User: An aspartate sits on a loop beside the helices of this site, on a bacterial Hpt domain-containing protein. The binder is an antibody Fv, numbered sequentially along each chain.

Target: MTGDGLSSPVDLSYLQEYTDGDTEMIASLLDVFRETVSESLEVLKSAIQDPSMASWKSAAHKLKGAAGYVGATHMKALCDTAQNMDEGTLEEKQARFNEILYSYERVTLFLKERKL

Starting design: VH: EVKLHQSGAELVNPGASVKISCKAPGYTNTNYVMEWVKQRPGHGLEWIGEIRLNNGKTNYNEKFKDKATFTADTSSNTAYMQLSSLTSDDSAVYYCAKRKLRYWGQGTTVTVSS VL: DIELTQSPSSMYASLGERVTITCKASQDVIILINWFQQKPGKSPKTLIYHNSNLADGVPSRFSGSGSGQDYSLIISSLEFEDMGIYYCLQLSISKNTFGGGTKLELK

In silico complex, binder last:
Amino acid sequence: MTGDGLSSPVDLSYLQEYTDGDTEMIASLLDVFRETVSESLEVLKSAIQDPSMASWKSAAHKLKGAAGYVGATHMKALCDTAQNMDEGTLEEKQARFNEILYSYERVTLFLKERKL
Amino acid sequence: EVKLHQSGAELVNPGASVKISCKAPGYTNTNYVMEWVKQRPGHGLEWIGEIRLNNGKTNYNEKFKDKATFTADTSSNTAYMQLSSLTSDDSAVYYCAKRKLRYWGQGTTVTVSS
Amino acid sequence: DIELTQSPSSMYASLGERVTITCKASQDVIILINWFQQKPGKSPKTLIYHNSNLADGVPSRFSGSGSGQDYSLIISSLEFEDMGIYYCLQLSISKNTFGGGTKLELK
């Protein structure tokens, strides 16, 4: 994993091609993305304390899918790492959650700067 | 809004092919996606797939990948769907649609003689 | 692979009744849901697009709601002209999928 935090957190070309450049549709998809991620992050955070990995892996899977749909490839990779944990200490899960949260904050800032 | 106009009804023999056209007269832009939808009598709607007119890029529902072939003629702003190896299951109304299925053509009825 | 299960397949309702039609997506992914009305011999007409936006010219008694996997079309007070078949459509990057339809008939 590179330490380059300057790469674009989102590649909007996926959305632009899919929506045929429809700005209303792009905005609608991004609203759904933010709702999905917010809900899934709450589930992932709660799952840190759960000795079962079921909720953790399920939430990470949803986050990975959501990140992929909007072209947030770095966030997607972090979610993939979290999804593939077969076990983890509270400290390990907390670290994975924190890096996913921070990657999402970069995504939201990127979108806000573009008035999306 | 400019209306989508589809070619007329077709009565065809089993095993034959048919080609349906969908035209968007008056549009100045060919950089858009045309969707295709099937509706059998008394049945629901099925998405067949789509084609981007200006570059011919296609996306097919796997169910229809061996049945339907999309082409386009950008000079006439016309999309085509060819249905091959027709059977009675292919008798249906076929729609074209634009803007991710928000604007629909009038439909083309295909009847495969039994 | 996303399937869209629409319920009920048919129903009877009285004038003035609140009607709810539901669609359930098989996976919890980013999707947009459109709702259509179809009259016999006619092309589908868009009622609701992108989950909850009312299409131009559609009466305000129609509304859409939902998130995740569960979506609903609501007719707050049924009118005679609302009889017909209703479809939900899921838009996703890889595939567009219709629900099976709901035939709405006057009781």

What holds them together?

Reply: These structures and binding effects are model predictions, so experiments could show otherwise. The heavy chain meets that aspartate, target Asp20, and its acidic neighbors, mostly with arginine and lysine. The light chain mainly covers the helices. Each mutant is compared with the working design, the best so far.

User: Evaluate heavy Arg52Thr + light Ile30Met. The arginine salt-bridges target Asp20 and hydrogen-bonds to Glu17's backbone; the isoleucine packs against target Val32, Phe33, Ala66 and Tyr69.

Reply: Predicted affinity falls sharply, and no reliable pose emerges. Losing the charge pair or reshaping the hydrophobic contact could each be responsible.

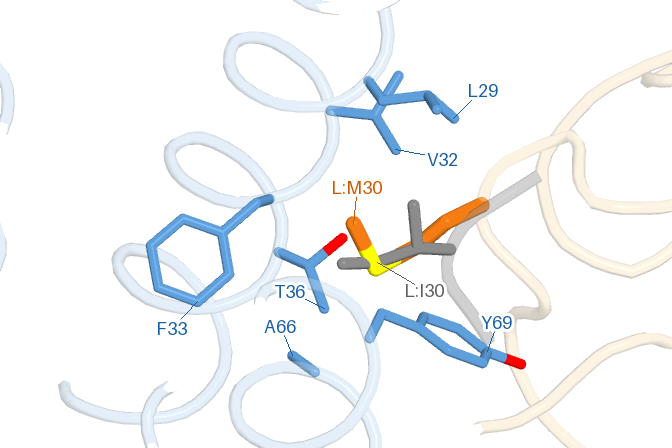
Light Ile30Met near target Val32, Phe33, Ala66 and Tyr69, with the old side chain gray, the new orange and target residues blue. The close-ups each come from a single predicted structure, whose polar contacts are dashed; the description keeps to bonds found in a majority of the models.

User: Is light Ile30Trp alone, at that same hydrophobic patch, harmful or helpful?

Reply: Very harmful, the prediction says, and the binder's placement is uncertain. Tryptophan's double ring is probably too bulky for the space isoleucine fills.

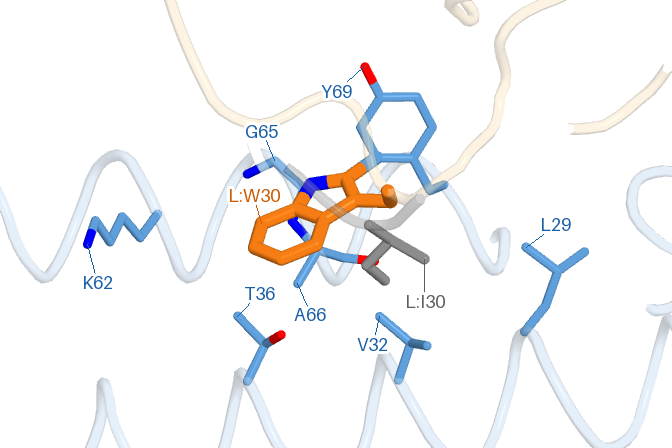
Light Ile30Trp near target Val32, Ala66 and Tyr69.

User: Heavy Asn31Lys + light Ile30Trp: keep or toss? The asparagine only grazes target Asp20, while the isoleucine occupies the patch.

Reply: Toss; predicted binding is far worse, again without a trustworthy pose. A positive charge near the acidic loop apparently cannot make up for the tryptophan.

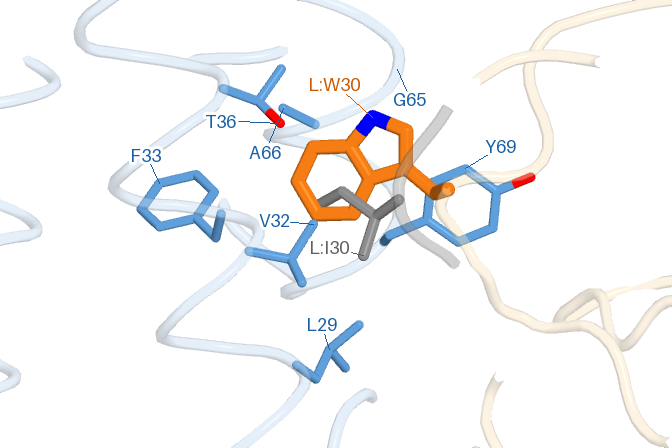
Light Ile30Trp near target Val32, Phe33 and Tyr69.

User: Tell me whether light Asp28Asn + Leu91Ser affects binding. The aspartate salt-bridges and packs against target Lys62; the leucine brushes target Tyr18 and Met25.

Reply: It seems to: modelled binding weakens. Neutral asparagine hardly reaches Lys62, while serine keeps leucine's faint contacts. The lost salt bridge is the likelier cause, though neither swap is isolated.

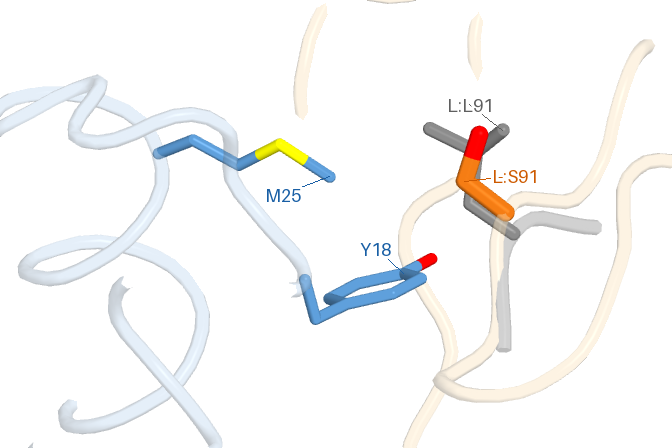
Light Leu91Ser beside target Tyr18 and Met25.

User: What does heavy Val33Leu + light Val29Ser do to affinity? The heavy valine's backbone hydrogen-bonds to target Asp20; the light valine has no consistent contact.

Reply: Predicted affinity increases, and this becomes the working design. Leucine keeps the backbone bond and also packs against Asp20, while serine skims target Tyr69. Leucine's longer reach may help, but either swap could contribute.

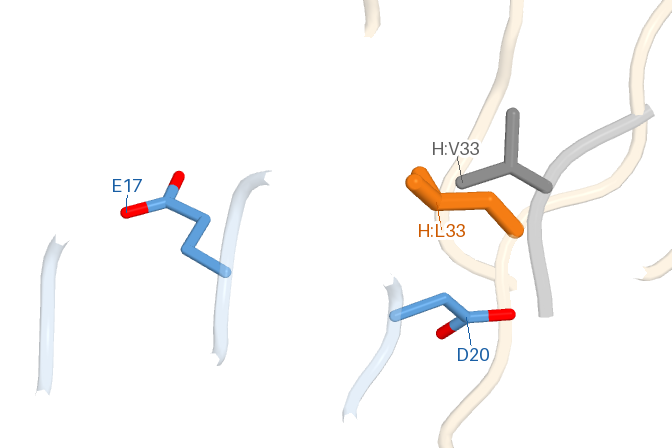
Heavy Val33Leu beside target Glu17 and Asp20.

User: In this design, heavy Lys100 rests against target Met25. Does Lys100Arg help or harm?

Reply: It harms predicted binding. Arginine keeps Met25, packs against target Tyr18 and hydrogen-bonds to its backbone. Those added contacts don't explain the decline.

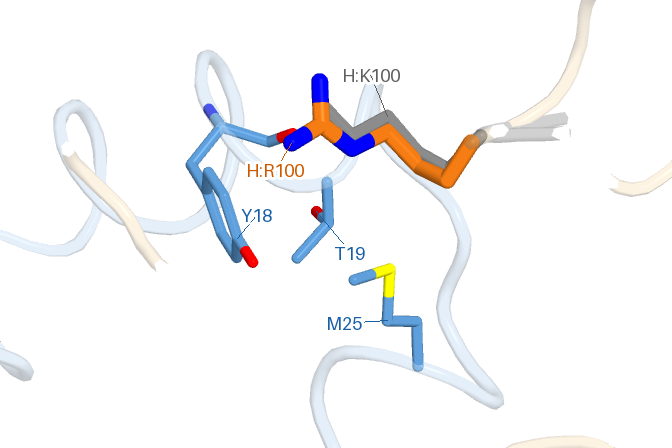
Heavy Lys100Arg near target Tyr18 and Met25.

User: Light Ile30 still fills its patch, and light Leu91 now leans on target Met25. Keep or toss Ile30Thr + Leu91Ile?

Reply: Toss; computed binding worsens greatly. Threonine retains target Val32 and Tyr69 but loses Phe33 and Ala66, and the new isoleucine trades Met25 for Tyr18. Small, polar threonine probably underfills the patch, although both swaps alter packing.

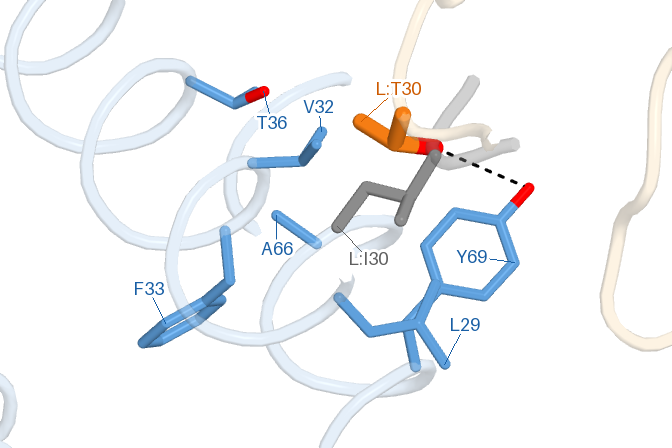
Light Ile30Thr near target Val32, Phe33, Ala66 and Tyr69.

User: Does light Tyr49Lys + Ile93Leu affect binding? The framework tyrosine packs against and hydrogen-bonds to target Glu24; the isoleucine contacts target Tyr18 and Tyr69.

Reply: It doesn't appear to in the prediction, so the working design stands. Lysine salt-bridges Glu24, but heavy Arg99 loses its own bridge there, perhaps an even exchange. Leucine keeps both tyrosines and adds target Tyr14.

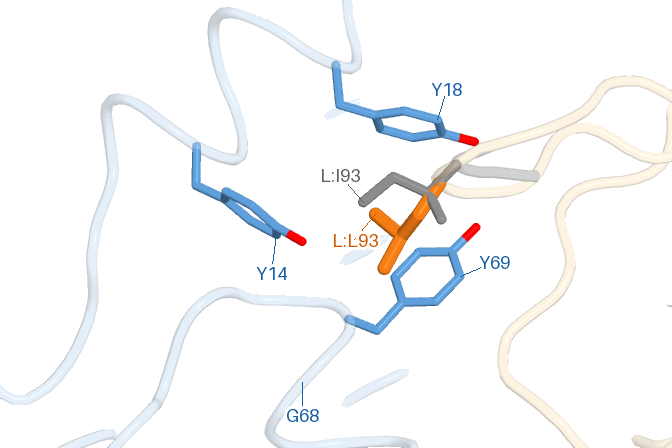
Light Ile93Leu among target Tyr14, Tyr18 and Tyr69.

User: Evaluate heavy Asn31Thr + light His50Tyr. The asparagine grazes target Asp20; the histidine lies against target Glu24, Met25 and Ser28, hydrogen-bonding to the serine.

Reply: Affinity is predicted to rise, and both swaps join the working design. Tyrosine gives up the Ser28 bond but packs against and hydrogen-bonds to target Asp22, while threonine still only grazes Asp20. Heavy Tyr32's backbone gains a bond to Asp20 and heavy Lys100 one to target Tyr18's backbone, though heavy Arg99 releases Glu24. Tyrosine's reach to the acidic loop plausibly helps, but it isn't tested alone.

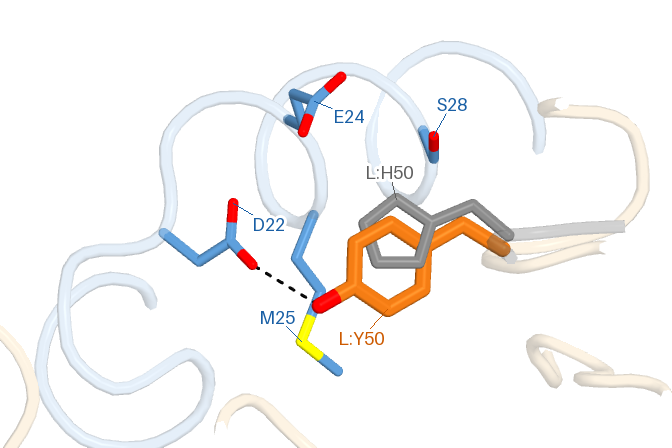
Light His50Tyr beside target Asp22, Glu24, Met25 and Ser28.

User: Light Ile93 now sits against target Tyr14 and Tyr69. Is Ile93Pro harmful or helpful?

Reply: Helpful, by prediction, and it is carried forward. Proline packs against target Tyr18 and Tyr69, and heavy Arg99 settles onto Asp22. Light Leu91 loses its Met25 contact and light Ser92 its backbone bond to Tyr18. Proline's ring suits aromatic neighbors and may stiffen the loop enough to outweigh those losses.

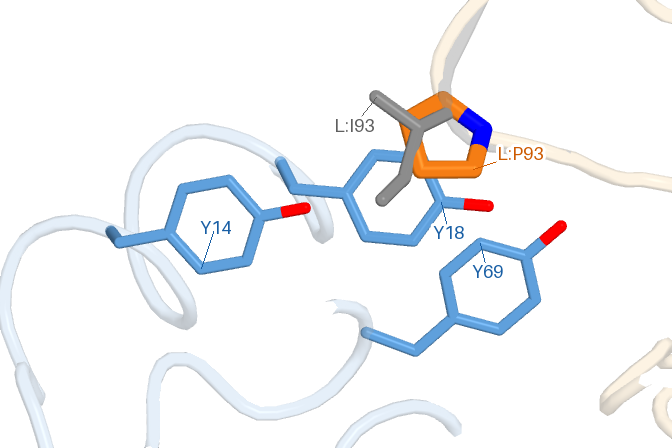
Light Ile93Pro among target Tyr14, Tyr18 and Tyr69.

User: Light Asn51Val + Ser92Thr: keep or toss? The asparagine brushes target Val32, and the serine target Tyr18 and Tyr69.

Reply: Toss; expected binding worsens. Valine makes no lasting contact, threonine only brushes Tyr18, and heavy Arg99 stops packing against target Asp22. Such marginal changes leave the cause unclear.

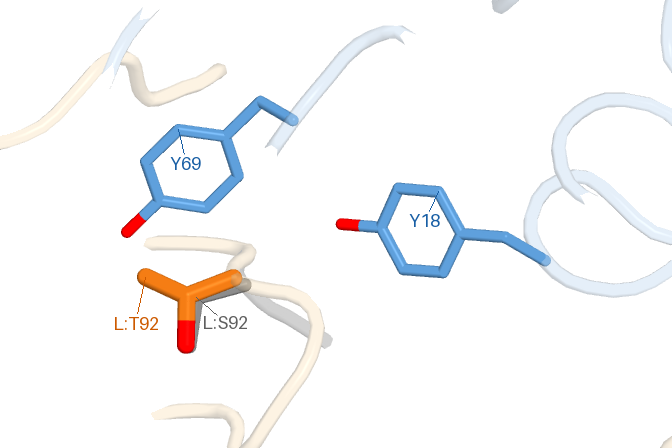
Light Ser92Thr near target Tyr18 and Tyr69.

User: Tell me whether light Tyr49Phe + Tyr50Phe matters. These tyrosines hydrogen-bond to target Glu24 and Asp22 respectively, and pack around them.

Reply: It seems to: predicted binding weakens. Both hydrogen bonds vanish and the binder shifts, with light Phe50 now against target Met25, Ser28 and Leu29. Some packing is gained, but heavy Lys57 loses its salt bridge to target Glu17. The hydroxyls probably help position the binder, though their roles can't be separated.

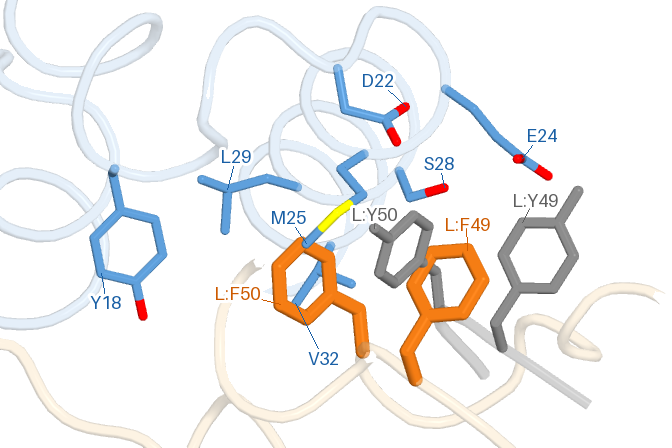
Light Tyr49Phe + Tyr50Phe near target Asp22, Glu24, Met25 and Ser28.

User: How does affinity respond to light Ile30Thr + Tyr50Gly? The isoleucine fills the hydrophobic patch; the tyrosine spans target Asp22, Glu24, Met25 and Ser28.

Reply: Predicted affinity drops steeply. Threonine has no stable contact, and glycine offers only a backbone bond to Ser28. Heavy Tyr32 and Arg52 also lose hydrogen bonds, despite new packing elsewhere. Shrinking both side chains likely removes too much contact surface.

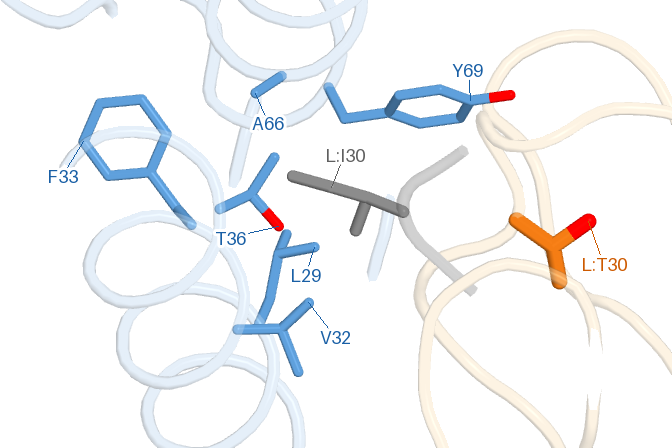
Light Ile30Thr near target Val32, Phe33, Ala66 and Tyr69.

User: Is heavy Arg52Tyr + Arg99Asp harmful or helpful? The first arginine grips target Glu17 and salt-bridges Asp20; the second packs against and salt-bridges Asp22.

Reply: Harmful, apparently, in the model. Tyrosine merely packs against Asp20, the new aspartate has no regular partner, and heavy Leu33 loses hold of Asp20. Removing positive charges and adding a negative one probably suits this acidic loop poorly.

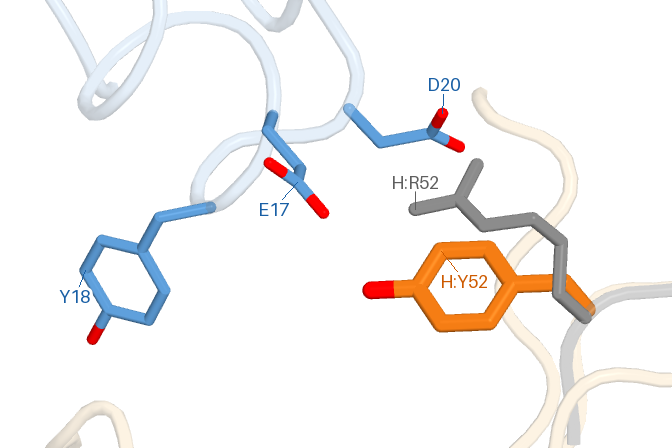
Heavy Arg52Tyr near target Glu17, Tyr18 and Asp20, with the old binder laid onto the new pose.

User: Light Ser92 lightly touches target Tyr18 and Tyr69. Keep or toss Ser92Pro?

Reply: Toss; modelled binding declines. Proline packs against Tyr69, and light Leu91 gains contacts with target Tyr18 and Met25, but heavy Arg99 loses its packing on Asp22. The contacts give no clear explanation; adjacent prolines may overconstrain the loop.

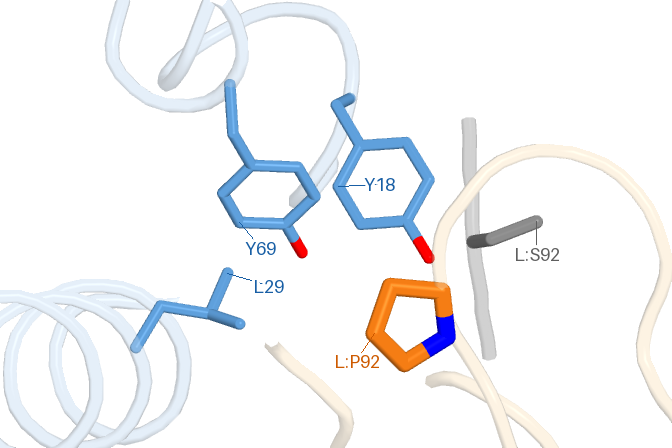
Light Ser92Pro near target Tyr18, Leu29 and Tyr69.

User: Does heavy Leu33Met + light Leu32Thr affect binding? The heavy leucine packs against and backbone-bonds to target Asp20; the light one covers target Met25, Ser28 and Leu29.

Reply: It seems to: predicted binding weakens severely. Methionine keeps only the backbone bond and threonine only Leu29, while heavy Tyr32 loses its Asp20 bond. New contacts elsewhere on the light chain apparently can't replace the packing lost at both positions.

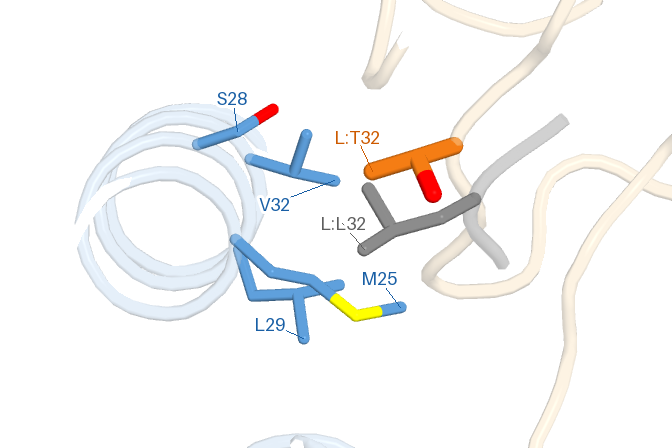
Light Leu32Thr beside target Met25, Ser28 and Leu29.

User: Evaluate heavy Leu33Arg + light Tyr50Glu. The leucine sits against target Asp20, and the tyrosine hydrogen-bonds to Asp22.

Reply: Computed affinity decreases. Arginine salt-bridges Asp20 and hydrogen-bonds to the backbones of target Glu17 and Tyr18. Glutamate bonds to target Ser28 but puts negative charge beside Asp22, which loses its salt bridge with heavy Arg102. Repulsion may outweigh the new bonds; arginine's own effect is unknown.

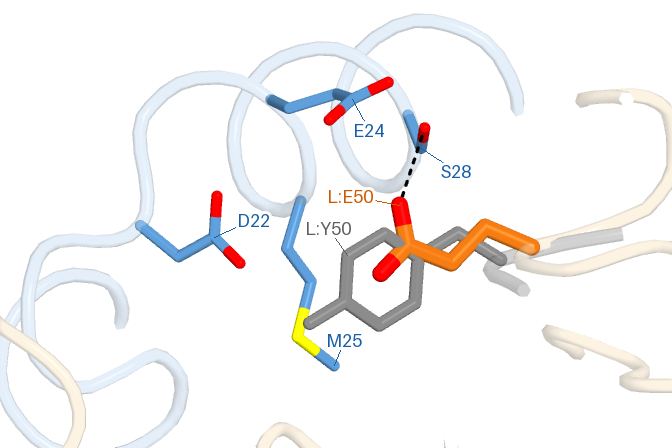
Light Tyr50Glu beside target Asp22, Glu24, Met25 and Ser28.

User: Does heavy Leu33Ile + light Ser92Asp harm or help? The leucine holds target Asp20; the serine skims target Tyr18 and Tyr69.

Reply: Neither, by prediction, so the working design stays. Isoleucine reproduces leucine's packing and backbone bond, suggesting a similar fit. Aspartate hydrogen-bonds to Tyr69 without evident net gain.

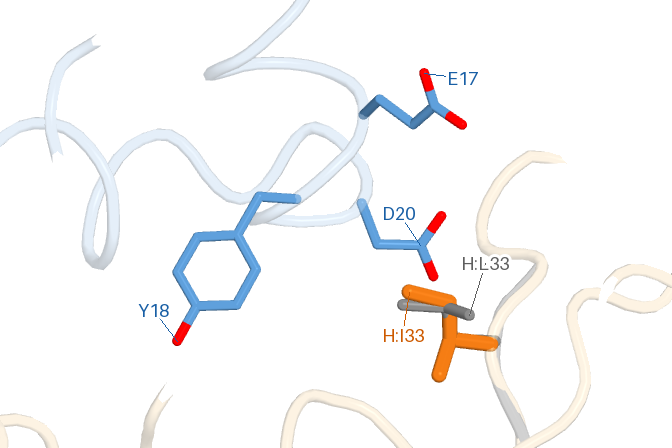
Heavy Leu33Ile beside target Glu17, Tyr18 and Asp20.

User: Which design comes out best, and what does this target want?

Reply: The best carries heavy Asn31Thr + Val33Leu and light Val29Ser + His50Tyr + Ile93Pro. It is predicted to bind far better than the start, with a confidently modelled interface.

Final design: VH: EVKLHQSGAELVNPGASVKISCKAPGYTNTTYLMEWVKQRPGHGLEWIGEIRLNNGKTNYNEKFKDKATFTADTSSNTAYMQLSSLTSDDSAVYYCAKRKLRYWGQGTTVTVSS VL: DIELTQSPSSMYASLGERVTITCKASQDSIILINWFQQKPGKSPKTLIYYNSNLADGVPSRFSGSGSGQDYSLIISSLEFEDMGIYYCLQLSPSKNTFGGGTKLELK

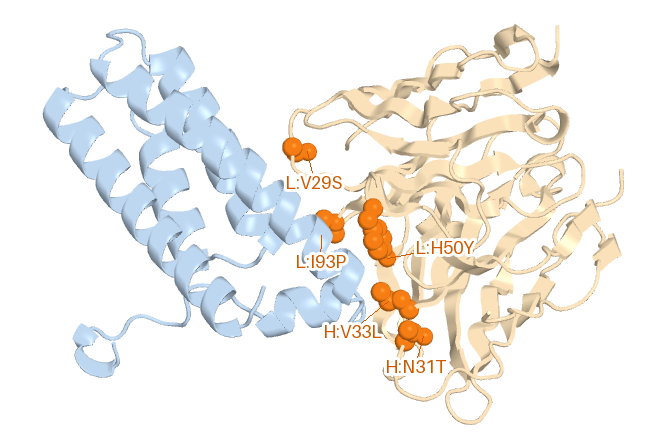
The whole final complex, target pale blue and binder pale orange, with side chains that differ from the start as orange spheres.

The predictions favor positive charge facing target Glu17, Asp20, Asp22 and Glu24, supplied by heavy Arg52, Lys57, Arg99 and Arg102. They prefer lysine to arginine at heavy 100, and accommodate leucine or isoleucine at heavy 33, against Asp20.

On the light chain, they favor fitted hydrophobic side chains: Ile30 in the patch of target Val32, Phe33, Ala66 and Tyr69, Leu32 over target Met25 and Leu29, and Pro93 against target Tyr18 and Tyr69. Polar partners complete the interface, with light Tyr50 reaching target Asp22, light Tyr49 or possibly a lysine meeting Glu24, and light Asp28 pairing with Lys62.

They disfavor tryptophan at light 30 and proline at light 92. Paired swaps also argue, less directly, against shrinking light 30, 32 or 50, stripping the hydroxyls from light 49 and 50, or placing acids beside the target's acidic loop.